The target was a thioredoxin domain-containing protein from Persephonella.

Target sequence: MVNVNKVVIELLYKNGCPACIDIIEMVKSILAELGDYSDSIDFVTLDLFKDNERVVELGMYKCPSLAINGTVHYVGTKPTKEELKNLIVCELSKLLDIKAENR

Starting minibinder sequence: SDEEDEDIEMLKMIIEAVKYFKEKARKGEIKSKEKAKKLIKMFLDAENELNVDDEELKEELREELKELWDVVESIDD

The structures and binding changes described here were all computed, and none was observed in an experiment.

## Mutant 1: Y20Q/K35R

Y20Q/K35R lowered predicted affinity relative to the starting design, which served as the first parent. Tyr20, on the binder's first helix, had rested against target Phe49, while Lys35, on the second helix, formed a salt bridge with target Glu53. The mutant could not be placed reliably on the target. Arginine keeps the positive charge, so the missing aromatic ring was a plausible cause, but the two mutations were not separated.

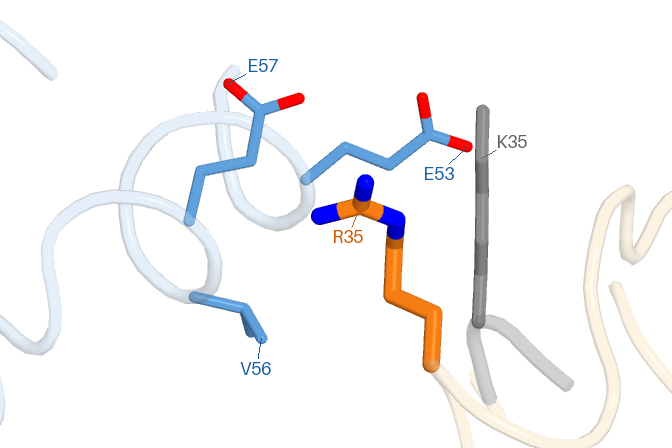
K35R near target Glu53, Val56 and Glu57, with the old side chain in gray, the new one in orange and target residues in blue. Dashes in these pictures mark polar contacts in a single prediction; the description keeps to bonds found in a majority of the models.

## Mutant 2: L50K

With L50K, the modelled interaction got weaker. Leu50, in the loop after the binder's second helix, had lain against target Lys62, and the mutant's binding position was uncertain. Lysine's hydrocarbon stem can accept a greasy neighbor, whereas a second positive charge may have been repelled.

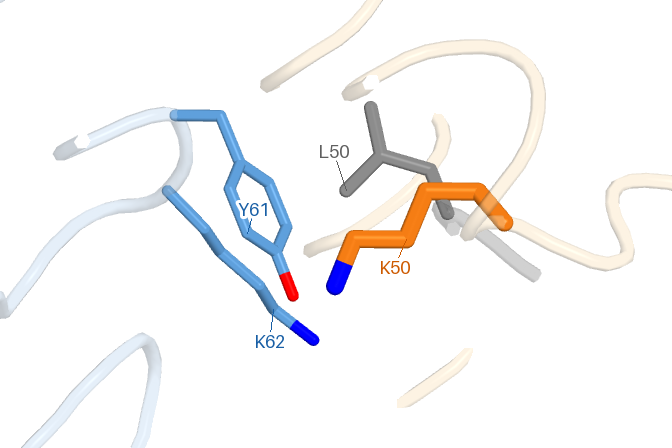
L50K laid onto the parent's pose, beside target Tyr61 and Lys62.

## Mutant 3: D7N/E16R

D7N/E16R scored below the parent. On the binder's first helix, Asp7 had made a salt bridge with target Lys62, and Glu16 only grazed target Phe49. No dependable complex emerged. Asparagine resembles aspartate in shape but lacks its charge, which could explain the decline, although the charge reversal at position 16 may also have contributed.

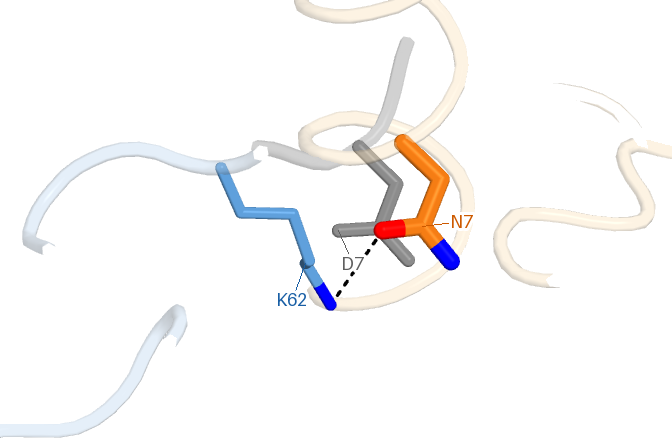
D7N beside target Lys62.

## Mutant 4: M13I/A46I

Predicted affinity was lower for M13I/A46I. The binder's Met13, on the first helix, had touched target Lys14 and Leu48, while Ala46, on the second, sat against target Tyr61. Isoleucine branches close to the backbone and might have crowded either site, but the mutant's placement was too uncertain to tell.

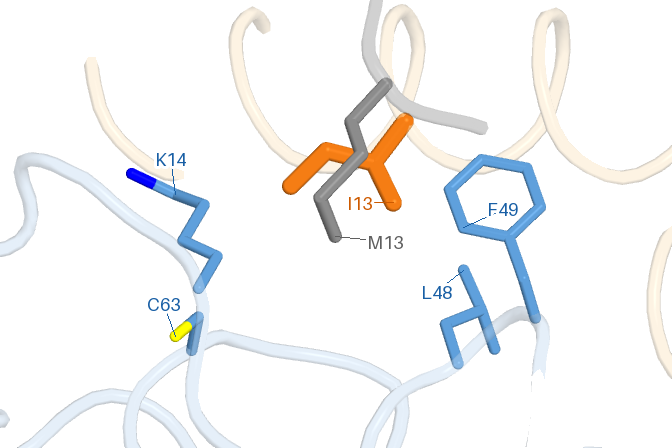
M13I among target Lys14, Leu48, Phe49 and Cys63.

## Mutant 5: A17S

A17S weakened the modelled interaction and left the binding geometry unresolved. The methyl group of Ala17, on the binder's first helix, had nestled against target Leu48 and Phe49. Serine probably put a hydroxyl directly against this nonpolar patch, where it would shed water without finding a hydrogen-bond partner.

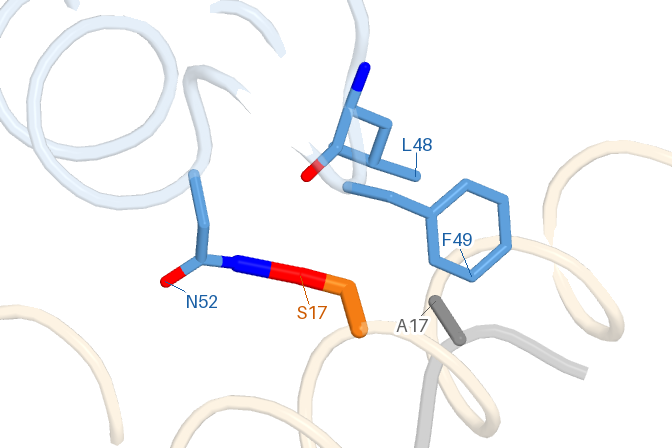
A17S near target Leu48, Phe49 and Asn52.

## Mutant 6: F21R/K35A

The F21R/K35A mutant scored below the parent, with no trustworthy arrangement on the target. Phe21, on the binder's first helix, had leaned on target Asn52. Replacing it removed an aromatic surface, while alanine at position 35 could not form the salt bridge to target Glu53. Either loss might have mattered.

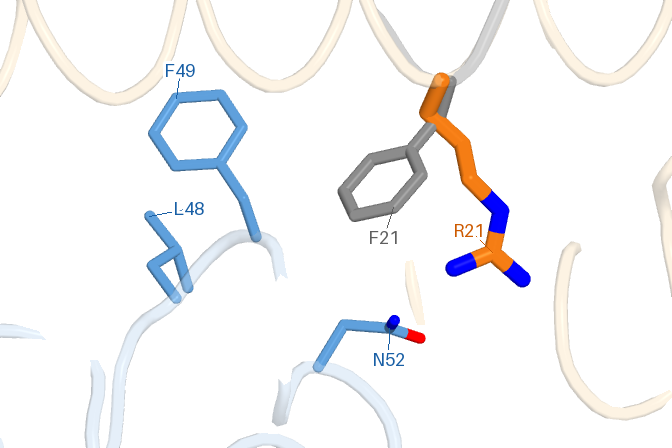
F21R laid onto the parent's pose, near target Leu48, Phe49 and Asn52.

## Mutant 7: D7Q/I14R

D7Q/I14R reduced predicted affinity. Glutamine removed the charge that had paired binder Asp7 with target Lys62. Ile14, also on the first helix, had only brushed target Tyr61, and arginine brought a long, charged side chain to that spot. The complex was poorly defined, but both mutations plausibly made the binder less welcoming to Lys62.

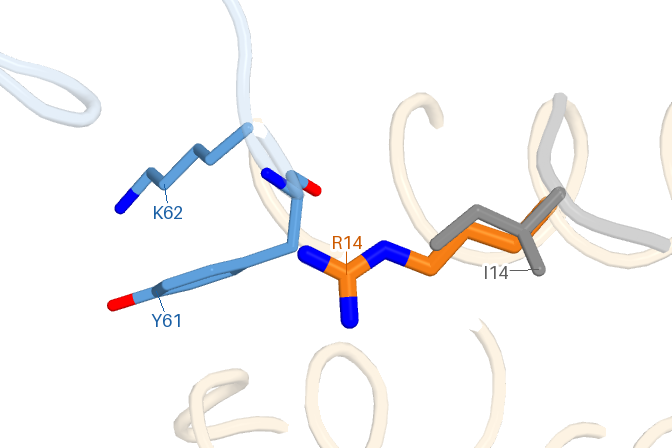
I14R laid onto the parent's pose, near target Tyr61 and Lys62.

## Mutant 8: A17R/F21S

A17R/F21S left predicted affinity about the same. Binder Arg17 gave up alanine's contact with target Leu48, kept the one with Phe49 and hydrogen-bonded to Asn52. Ser21 made no lasting contact, and binder Met10 picked up target Tyr61. Arginine, with its nonpolar stem and far-reaching polar tip, seemed to take over Asn52 from Phe21. The parent was retained.

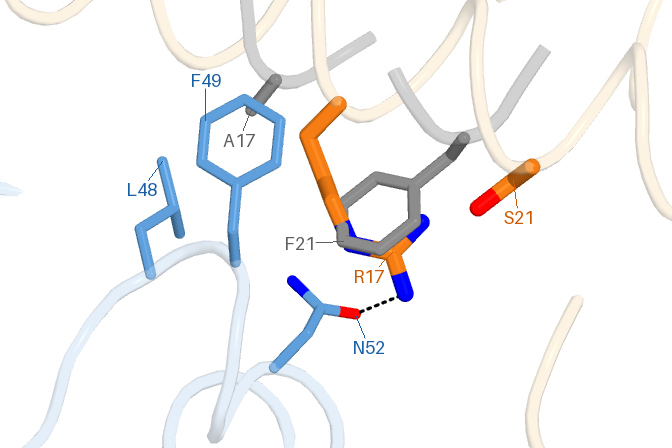
A17R/F21S facing target Leu48, Phe49 and Asn52.

## Mutant 9: F43V/A46K

The modelled interaction was weaker with F43V/A46K, and no convincing pose was found. On the binder's second helix, Phe43 had contacted target Leu48, and Ala46 target Tyr61. Valine may have left a gap, while lysine may have been too bulky or too near the positive target Lys62.

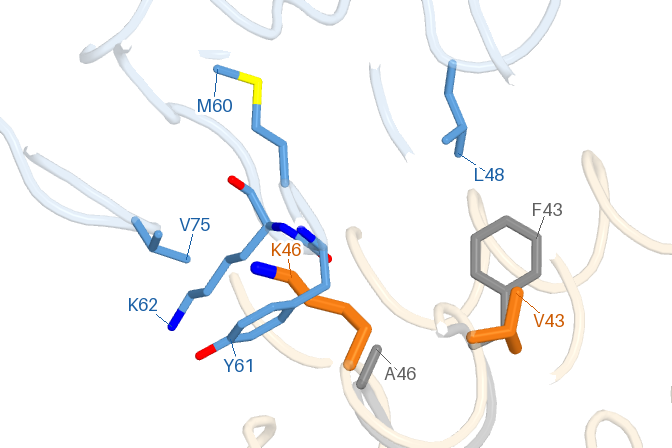
F43V/A46K laid onto the parent's pose, near target Leu48, Met60, Tyr61 and Lys62.

## Mutant 10: M13Q/Y20S

M13Q/Y20S scored below the parent. Binder Met13 had lain against target Lys14 and Leu48, and Tyr20 against target Phe49. The two neutral, polar replacements may have given up nonpolar contact without adding a compensating attraction, though the mutant could not be positioned well enough to check.

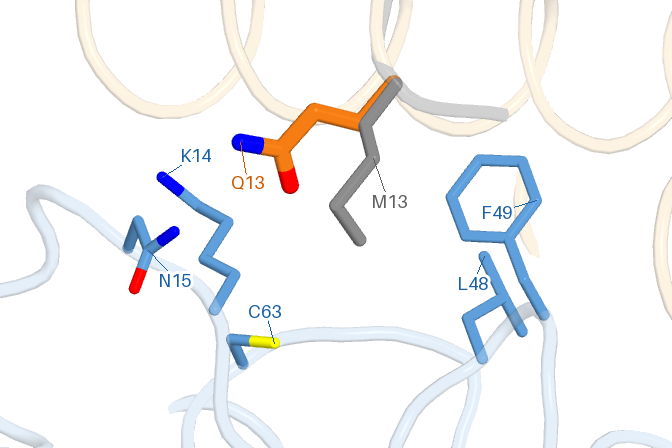
M13Q laid onto the parent's pose, near target Lys14, Leu48 and Phe49.

## Mutant 11: M10F/E16R

Predicted affinity fell with M10F/E16R, and the docking was unreliable. Met10, on the binder's first helix, had fitted against target Lys62 and Cys63, where a rigid ring might settle less easily than a flexible chain. However, E16R, beside target Phe49, had also been present in the lower-scoring mutant 3 and could have been responsible.

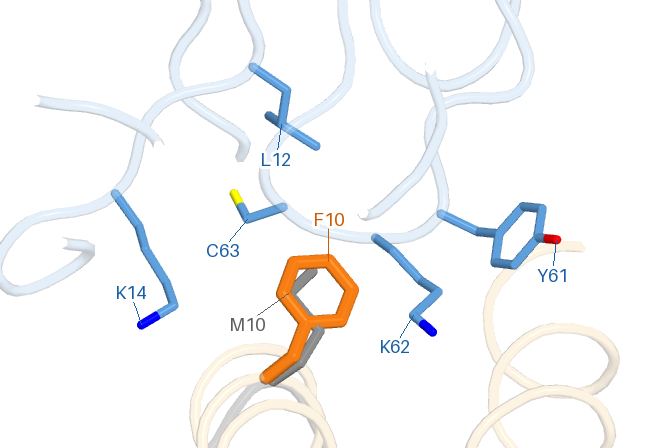
M10F near target Lys14, Tyr61, Lys62 and Cys63.

## Mutant 12: F21G

F21G gave a weaker modelled interaction and an ill-defined complex. Glycine removed the binder side chain that had met target Asn52, and it also tends to destabilize helices. Serine had been tolerated here in mutant 8, perhaps because Arg17 covered Asn52 in its place.

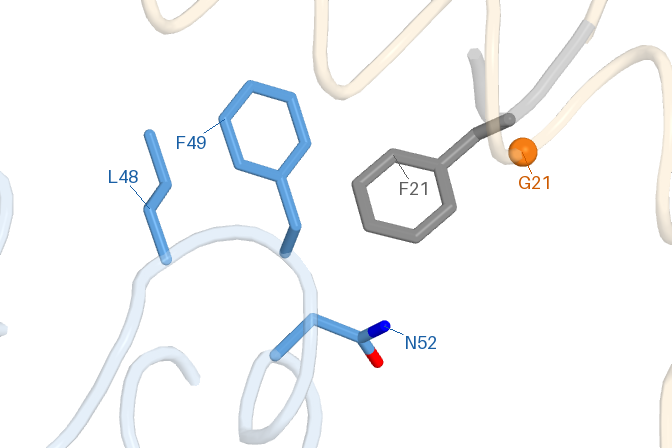
F21G near target Leu48, Phe49 and Asn52.

## Mutant 13: K35M/L39Y

K35M/L39Y raised predicted affinity and became the new parent. On the binder's second helix, Met35 exchanged the salt bridge with target Glu53 for contacts with Val56 and Glu57. Tyr39 stayed on target Val56 but lacked leucine's contact with Asn52. Elsewhere, binder Lys31 reached target Glu53, Met42 reached Met60, and Phe43 reached Tyr61.

Covering the nonpolar Val56, along with a closer fit down the helix, apparently outweighed an ion pair that had to compete with water. Neither mutation could be credited alone.

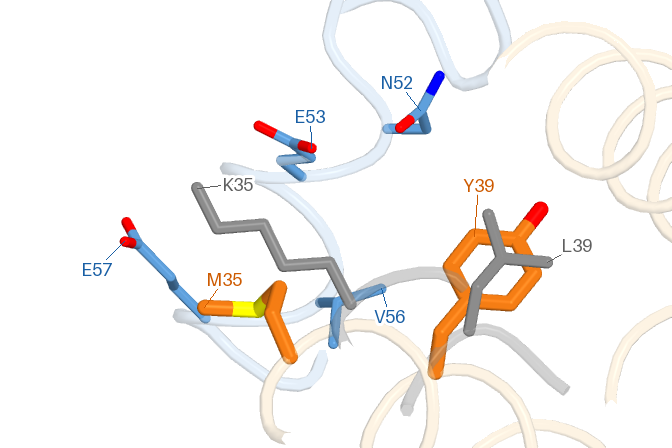
K35M/L39Y against target Asn52, Glu53, Val56 and Glu57.

## Mutant 14: I14L

I14L scored below the new parent, and its place on the target was uncertain. Binder Ile14 had made only glancing contact with target Leu48 and Tyr61, so the contacts did not explain the result. Moving the side chain's branch point may have disturbed the fit between the binder's own helices.

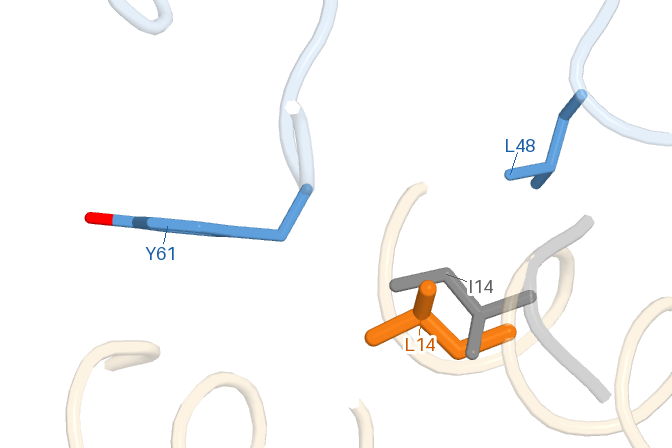
I14L near target Leu48 and Tyr61.

## Mutant 15: K38R/L50F

Predicted affinity was much higher with K38R/L50F, and both mutations were carried forward. On the binder's second helix, Arg38 settled onto target Val56, which lysine had only skimmed. In the loop, Phe50 kept leucine's contact with target Lys62 and added Tyr61. The binder also gained a backbone hydrogen bond from Glu49 to target Lys62, plus contacts from Met10 to target Lys14 and from Tyr39 to target Asn52.

An aromatic ring should suit both a tyrosine and a lysine stem, consistent with the poorer result for Lys50. Arginine's flat tip may likewise have helped cover Val56, and the two contributions remained unseparated.

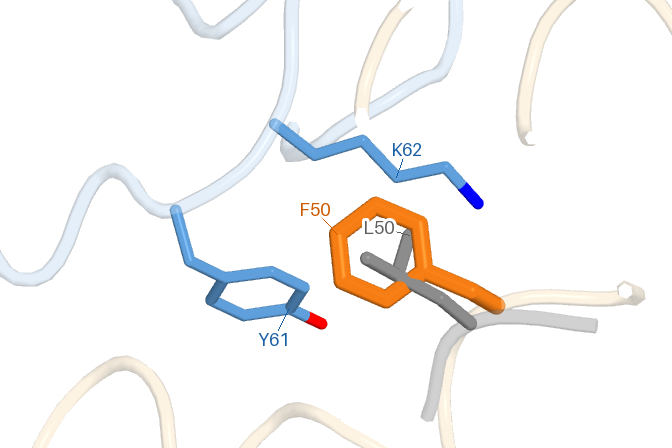
L50F beside target Tyr61 and Lys62.

## Mutant 16: Y20T/E49V

Y20T/E49V scored level with the parent and was not kept. Binder Thr20 still touched target Phe49. Val49, at the end of the second helix, still touched target Tyr61, although the backbone hydrogen bond to Lys62 disappeared. Both replacements offer methyl groups, which may have preserved enough nonpolar contact. A ring at position 20 thus appeared dispensable in this background.

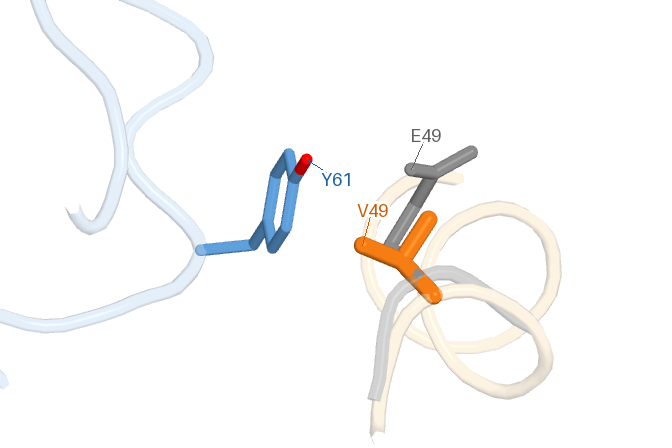
E49V beside target Tyr61.

## Mutant 17: M35R

M35R made the modelled interaction weaker. In this parent, binder Met35 lay against target Glu53. Arginine formed a salt bridge with that residue, but binder Arg38 lost its contact with target Val56. Two arginines a helical turn apart may have repelled each other, with the exposed ion pair failing to repay the lost packing.

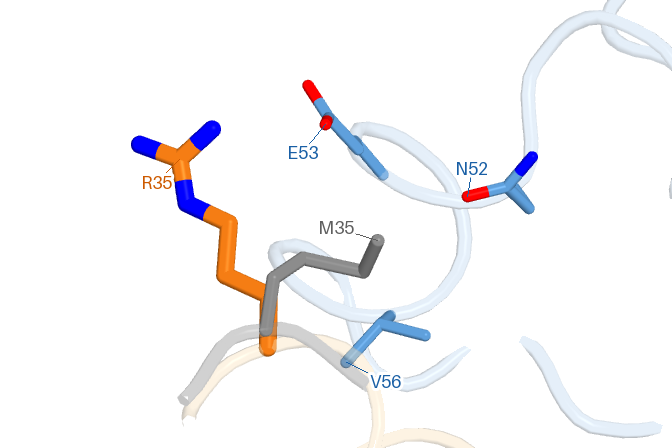
M35R near target Asn52, Glu53 and Val56.

## Mutant 18: M13D

M13D scored above the parent and replaced it. Binder Met13 had touched target Lys14, Leu48 and Phe49. The shorter Asp13 let go of the two hydrophobic residues, stayed against Lys14 and formed a salt bridge with it. Charge pairing was the likely benefit, since neither isoleucine nor glutamine could provide it, although both had been tested alongside other mutations.

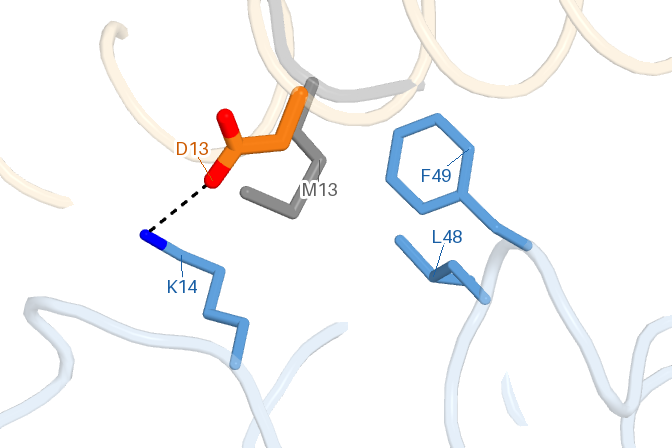
M13D near target Lys14, Leu48 and Phe49.

## Mutant 19: M35R

In the parent carrying Asp13, M35R lowered predicted affinity sharply. Binder Arg35 both lay against target Glu53 and made a salt bridge to it, yet Arg38 again came away from target Val56. The repeat supported the idea that covering Val56 mattered more than this ion pair. The contacts did not explain why the penalty was larger this time.

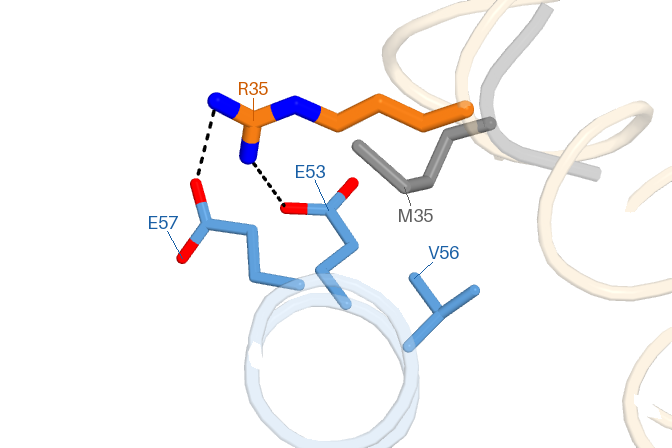
M35R near target Glu53, Val56 and Glu57.

## The final design

The best design was mutant 18, which carried M13D/K35M/K38R/L39Y/L50F. Its predicted affinity was far higher than that of the starting design, and its interface was modelled with confidence.

Final sequence: SDEEDEDIEMLKDIIEAVKYFKEKARKGEIKSKEMAKRYIKMFLDAENEFNVDDEELKEELREELKELWDVVESIDD

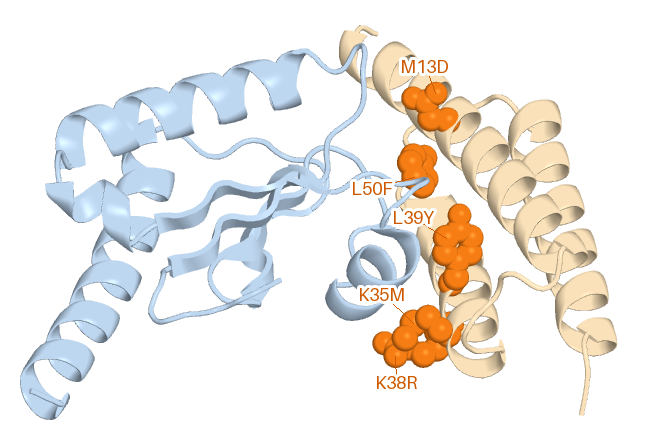
The whole final complex, with the target in pale blue, the binder in pale orange and the side chains that differ from the start as orange spheres.

The predictions favored a largely nonpolar binding face with acidic residues opposite the target's lysines. On the binder's first helix, Asp7 paired with target Lys62 and Asp13 with target Lys14. Flexible Met10 lay among target Lys14, Leu48, Lys62 and Cys63, and small Ala17 fitted against Leu48 and Phe49. Binder positions 16 and 20 also met Phe49, with either tyrosine or threonine serving at 20.

On the second helix, the predictions favored uncharged Met35 beside target Glu53, and broad side chains over target Val56, supplied by Arg38, Tyr39 and Met42. Target Tyr61 was surrounded by binder Met42, Phe43, Ala46, Glu49 and Phe50, with the aromatic ring at 50 also reaching Lys62.

The clearest changes to avoid, judging from single mutations, were lysine at binder position 50, arginine at 35 beside Arg38, serine at 17, glycine at 21 and leucine at 14. Neutralizing Asp7, enlarging Ala46 and introducing Arg16 also went with lower predicted affinity, though only in double mutants. Overall, the models favored a salt bridge where it engaged a target lysine, but not where it came at the cost of covering Val56.